Scientist: The starting design is a nanobody against ribosome-binding factor A from an unclassified Elusimicrobiota bacterium.

Target: MSELRAVRISDILRKKIFEIFTRYLRDDMGFTTITEIKLTPDMRCATVFYSVLGTEEDKKKTSKVLYEARPFINSQIGRTLHIKFPPVVRFEYDDTPERATKVLELLNQIEEEKLEHTPELPEEPRRNKKRSKKSKK

Starting nanobody: EVQLVESGGGLVQPGGSLTLSCAASGSIFSLLPFAWYRQAPGKKRELVAGIYADGSIKYMDSVKGRFTISRDNAKNSVYLQMNSLRAEDTAVYYCAAELQRGGVPTHYWGQGTLVTVSS

The two are predicted to dock like this:
């Protein structure tokens, strides 16, 4: 029951957010793809993971635009979803530790043969030159 | 695994036209998002045009009205029609695609094709 409702809400969010990217945010963003949407079980918070096919400058530009546009995006979603408590949307670049760890683990094997409602701190684009990092290992 | 091969680059006079092609190979569906990037000597690689899986298109402002991106899913190919070429369009042009595999985006890049606009 709740899984089916979460799938429906995720599909609506994906379509609406993509429309917002292409229609309203346009050239201020890089070439951006929504990779995944994770809803909290109560469906009050949605984390939208995205990727930018491009350079580091395209990623930074896109991150800034998404942060600044969050109030507008959440307003548009509230008007689109006809439910009592529409989810509040947050954006995260798709390089979270879980996803990055899987890729780094595979690469290491080859070499041998990385509410909710909480206020989010901006992820540091630690994107340092070589995110070698930590994911490491 | 996706492999991308660009073709169609060359030398052309200002005001001329070229069509770039990007052929995709592999076992995946041809509905991936595709983009053309370019890199001029001494400059950073920059987006030129992109086409999403649903056919939506994005152009950078400086090429809008002169360049047309298109896709032929039957041939697994993406094209960039470049008209009214200018010296500033001189660059190596790259085709790129994104595959989402288990929530992890994988990016594929072609080898690049050189476009030179010179009188």
């Amino acid at each position: 029951m709740s899984e089916l409702r979460a799938v429906r809400i995720s599909d609506i969010l994906r379509k609406k957010i993509f429309e917002i990217f292409t229609r309203y945010l346009r050239d201020d963003m890089g070439f951006t793809t929504i990779t995944e949407i994770k809803l909290t079980p109560d469906m009050r918070c949605a984390t939208v993971f995205y990727s930018v096919l491009g350079t580091e400058e395209d990623k930074k530009k896109t991150s800034k635009v998404l942060y600044e546009a969050r109030p507008f995006i959440n307003s548009q979603i509230g008007r689109t979803l006809h439910i009592k408590f529409p989810p509040v949307v947050r954006f995260e670049y798709d390089d979270t530790p879980e996803r990055a760890t899987k890729v780094l683990e595979l690469l290491n094997q080859i070499e041998e043969e990385k509410l909710e409602h909480t206020p989010e701190l901006p992820e540091e684009p630690r994107r340092n030159k070589k995110r070698s990092k930590k994911s490491k290992k | 695994e996706v492999q991308l091969v660009e073709s169609g680059g060359g030398l052309v006079q200002p005001g001329g036209s070229l069509t770039l092609s990007c052929a995709a190979s592999g076992s995946i569906f041809s509905l991936l998002p595709f983009a053309w990037y370019r890199q001029a000597p001494g400059k950073k690689r920059e987006l030129v045009a992109g086409i999403y899986a649903d056919g939506s298109i994005k152009y950078m402002d400086s090429v809008k009205g002169r360049f047309t991106i298109s896709r032929d899913n039957a041939k697994n190919s993406v094209y960039l029609q470049m008209n009214s070429l200018r010296a500033e369009d001189t660059a190596v042009y790259y085709c790129a695609a994104e595959l989402q595999r288990g929530g992890v985006p994988t990016h594929y890049w072609g080898q690049g094709t050189l476009v030179t606009v010179s009188s």

How does it sit on the target?

Colleague: It has no reliably predicted placement. All structures and binding changes here are computed, not measured. Numbering runs sequentially along each chain, without an antibody scheme. Each variant is built on the best design so far, the template.

Scientist: Does E98K/G103A make the nanobody less effective at binding?

Colleague: Yes, the prediction is weaker binding. These CDR3 mutations reverse a charge and restrict a flexible glycine position. Neither design has a dependable pose, so contacts cannot explain the loss.

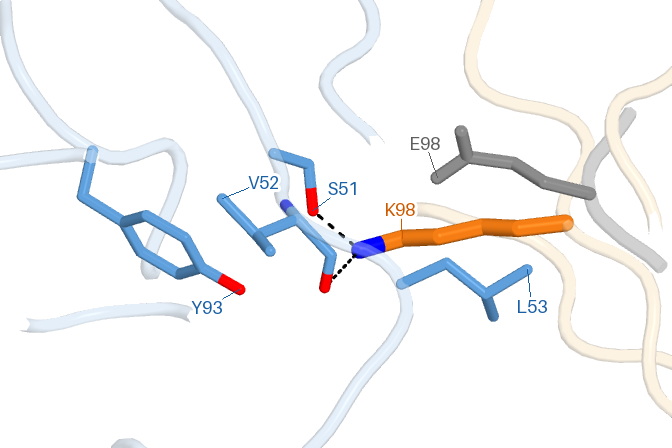
E98K near target Ser51, Leu53 and Tyr93, with the old binder overlaid on the new pose, the old side chain gray, the new orange and target residues blue. Throughout, dashed lines are the polar contacts of just the one model drawn; some don't hold up in repeat predictions, and the text doesn't count them.

Scientist: Which binds more tightly, F34V/Q100V or the template?

Colleague: Neither; their predictions look equivalent. CDR1 loses an aromatic ring and CDR3 trades an amide for a small hydrophobic group. Placement remains uncertain, and the template stays.

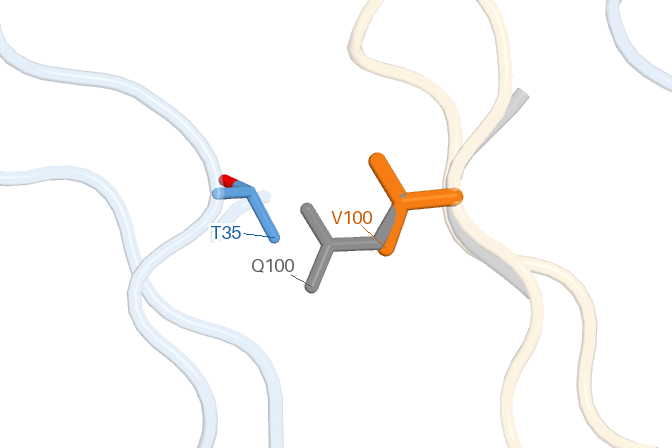
Q100V near target Thr35, with the old binder overlaid on the new pose.

Scientist: Is the effect of Q100E/H107Y on affinity positive, negative or null?

Colleague: Negative, as modelled. CDR3 gains a negative charge and a larger aromatic ring, but neither has an identifiable partner on the target.

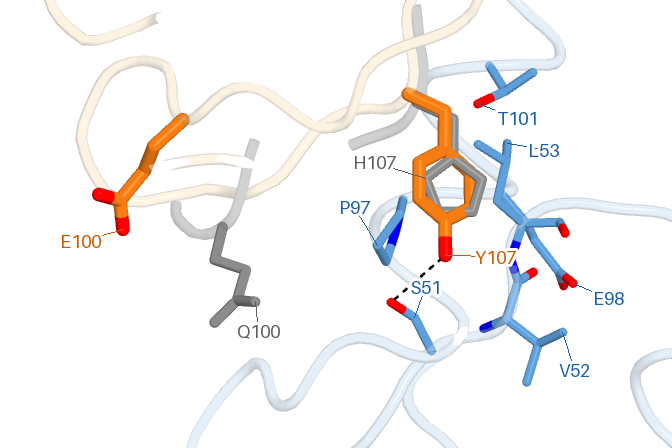
Q100E/H107Y, overlaid in the new pose near target Ser51, Leu53 and Glu98.

Scientist: Does I51V/A96V weaken binding?

Colleague: Yes, it is predicted to. The first mutation shortens a hydrophobic side chain in CDR2, and the second adds branching at the base of CDR3. With docking unresolved, the cause is unclear.

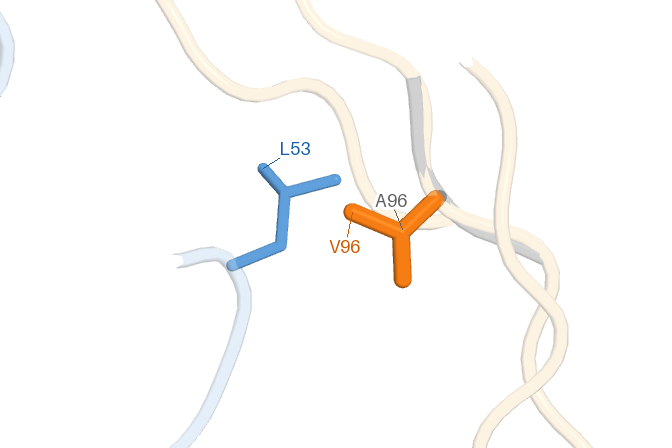
A96V, overlaid in the new pose near target Leu53.

Scientist: Compare E98A/V104S with the template: which holds on more tightly?

Colleague: The template, by prediction. CDR3 gives up both a carboxylate and a hydrophobic side chain without finding a clear position. Either loss could matter.

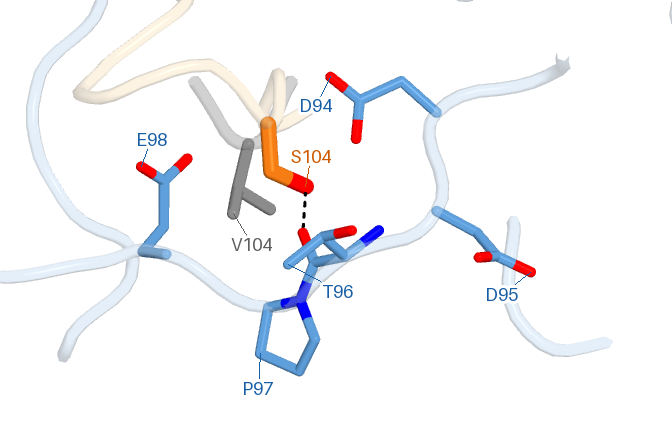
V104S, overlaid in the new pose near target Asp94 through Glu98.

Scientist: What does Q100N/H107V do to affinity?

Colleague: The computed effect is negative. In CDR3, asparagine shortens the amide's reach, and valine lacks histidine's hydrogen-bonding ring. There is no trustworthy interface to show which matters.

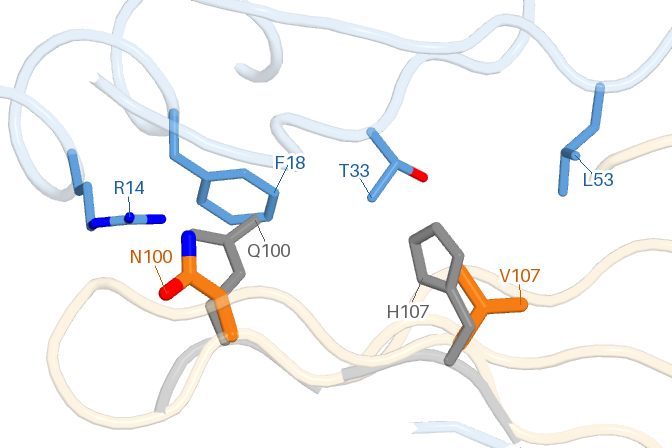
Q100N/H107V, overlaid in the new pose near target Phe18, Thr33 and Leu53.

Scientist: Does P33Q/A35M make the binder less effective?

Colleague: Yes, in the model. CDR1 swaps a rigid proline and a compact alanine for long, flexible side chains. That might disturb its shape, though both poses are too uncertain to tell.

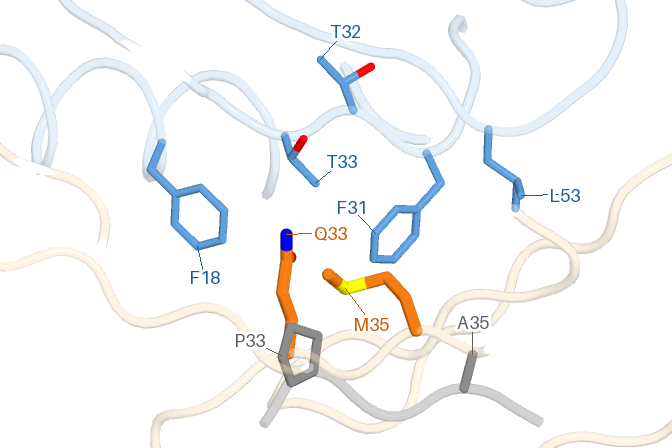
P33Q/A35M near target Phe18, Phe31 and Leu53.

Scientist: Between P33N/H107M and the template, which binds better?

Colleague: The template is expected to. This variant removes rings from CDR1 and CDR3 and still lacks a firm placement. Every replacement of binder Pro33 or His107 so far fares worse, but always alongside another mutation.

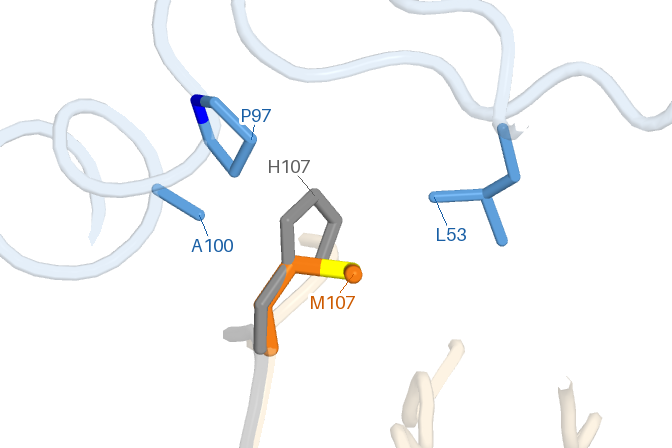
H107M, overlaid in the new pose near target Leu53, Pro97 and Ala100.

Scientist: Is A35L/G50M positive, negative or null for affinity?

Colleague: Negative, according to the prediction, so the start remains the template. Two tiny residues in CDR1 and CDR2 become bulky and hydrophobic. Crowding is plausible, but no reliable contacts confirm it.

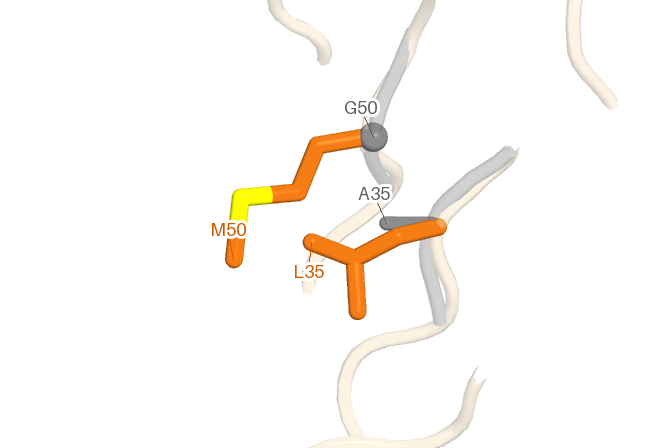
A35L/G50M, overlaid in the new pose, with no target residue close enough to draw.

Scientist: Does S56T/V104A render the binder less effective?

Colleague: No, it is predicted to be more effective, and it becomes the template. A defined pose emerges: Thr56 in CDR2 rests against target Phe18 and Thr22, while Ala104 in CDR3 grazes target Asp94 and Ala100. Threonine's extra methyl may suit the helical patch at Phe18, but the two mutations cannot be separated.

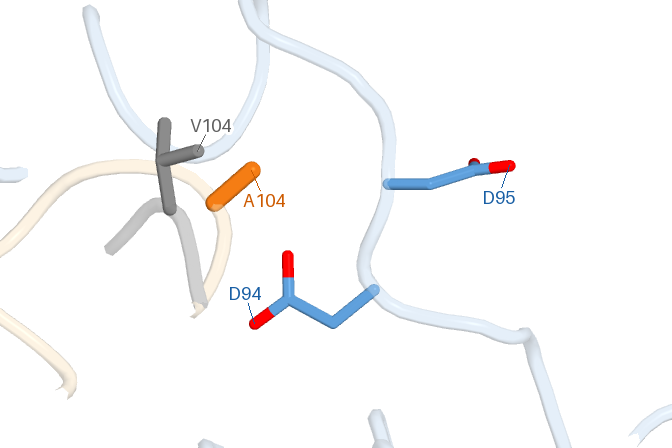
V104A, overlaid in the new pose near target Asp94 and Asp95.

Scientist: Which binds more tightly, T56V or this template?

Colleague: Neither; they are modelled as about equal, so Thr56 stays. Valine has a similar shape and meets the same target residues, Phe18 and Thr22. That suggests this contact depends on packing more than on the hydroxyl.

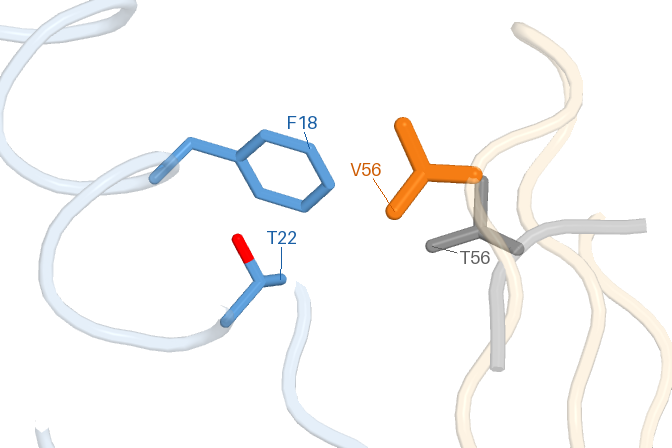
T56V beside target Phe18 and Thr22.

Scientist: Which way does G50E/A97Y move affinity?

Colleague: Sharply down, in the prediction, so neither is kept. Beforehand, Gly50 in CDR2 just brushes target Phe31, as Ala97 in CDR3 does target Leu53. Afterwards, the defined pose is gone. Large side chains may not fit here, and burying a charge beside phenylalanine would be costly.

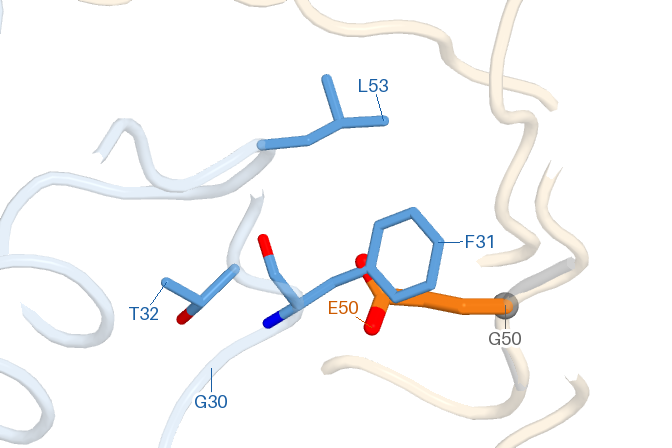
G50E, with the variant overlaid on the earlier pose, near target Gly30, Phe31 and Leu53.

Scientist: Does L31N weaken binding?

Colleague: No, predicted binding improves, and Asn31 joins the template. Neither side chain at this CDR1 position touches the target consistently, so contacts do not explain the gain. A polar residue may simply suit the loop better.

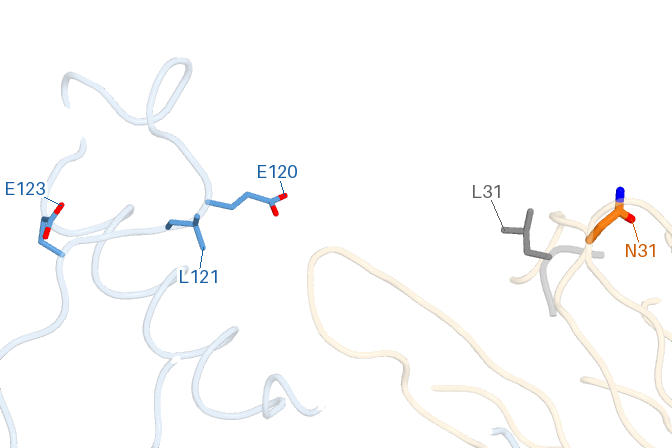
L31N with target Glu120, Leu121 and Glu123.

Scientist: Compare L32I/T106L with the template: which is tighter?

Colleague: The variant, as computed, and both mutations carry forward. Position 32 in CDR1 has no persistent target contact before or after. In CDR3, Thr106 hydrogen-bonds to the target's Glu98, while leucine loses that bond and finds no steady partner. The bond appears dispensable, and the benefit may be indirect.

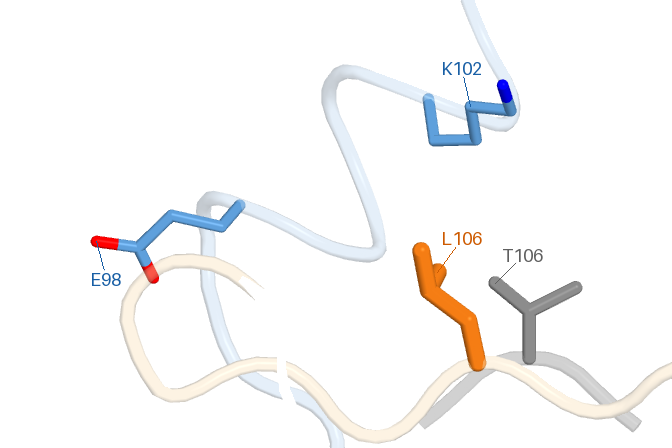
T106L near target Glu98 and Lys102.

Scientist: Is the effect of A104V/P105A positive, negative or null?

Colleague: Positive for predicted affinity, making this the template. In CDR3, Ala104 touches only target Arg99, whereas the restored valine also reaches Lys102 and Val103 on that helix. Binder Pro105 lies against target Ser51 and Asp94; alanine instead makes a backbone hydrogen bond to Asp94, perhaps through the NH that proline lacks.

Elsewhere, binder Tyr52 gains packing against target Thr33, and binder Gln100 and His107 gain hydrogen bonds to target Thr33 and Ser51, respectively. The loop seems to resettle, though neither mutation alone can take the credit.

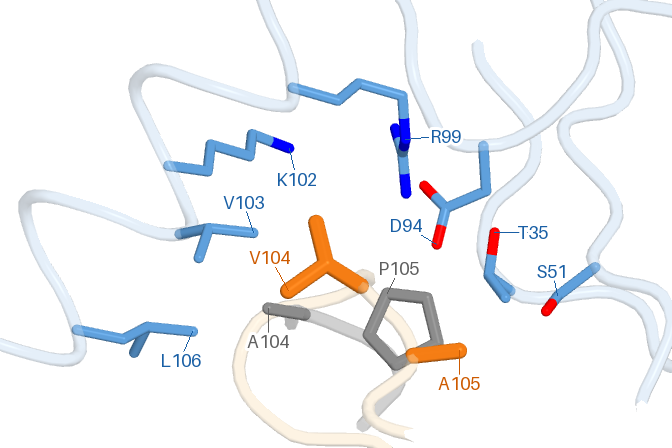
A104V/P105A, overlaid in the new pose near target Asp94, Arg99, Lys102 and Val103.

Scientist: Does G50M alone make the binder less effective?

Colleague: Yes, far less in the model, so glycine stays. Its light contact with target Phe31 gives way to a complex with no dependable pose. Methionine is uncharged, so bulk is the likeliest problem shared by the replacements at this CDR2 position.

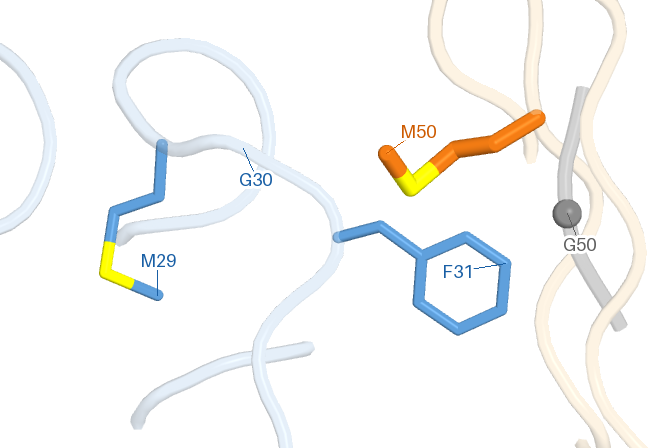
G50M near target Met29, Gly30 and Phe31.

Scientist: Which design is best overall?

Colleague: The one carrying L31N/L32I/S56T/P105A/T106L, with Val104 as in the start. It is predicted to bind far better than the starting design, with moderate confidence in the interface.

Final nanobody: EVQLVESGGGLVQPGGSLTLSCAASGSIFSNIPFAWYRQAPGKKRELVAGIYADGTIKYMDSVKGRFTISRDNAKNSVYLQMNSLRAEDTAVYYCAAELQRGGVALHYWGQGTLVTVSS

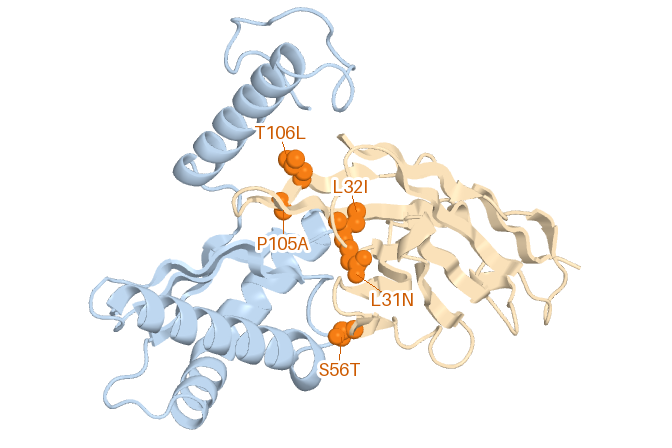
The final complex, with the target pale blue, the binder pale orange and side chains that differ from the start as orange spheres.

Scientist: What does this target want from a binder?

Colleague: The predictions favor close, mostly nonpolar packing around two target loops. Binder Pro33, Ala35, Leu47 and Tyr52 surround target Phe31, while binder Tyr37, Ala96, His107 and Trp109 cover target Leu53 and Gly54. On the helices, small branched side chains fit: threonine or valine at binder position 56 against target Phe18 and Thr22, and Val104, paired with Ala105, against target Arg99, Lys102 and Val103.

Polar groups complete the modelled interface. Binder Glu98, Gln100 and His107 hydrogen-bond to the target's strands, Lys58 to a target loop's backbone, and the Ala105 backbone to target Asp94. Binder Lys44 and Arg101 form salt bridges with target Glu57 and Glu113, respectively. Most of these roles are inferred from the pose and not isolated by a variant. The clearest thing to avoid is bulk at binder position 50, where the predictions favor glycine, apparently to leave room for target Phe31.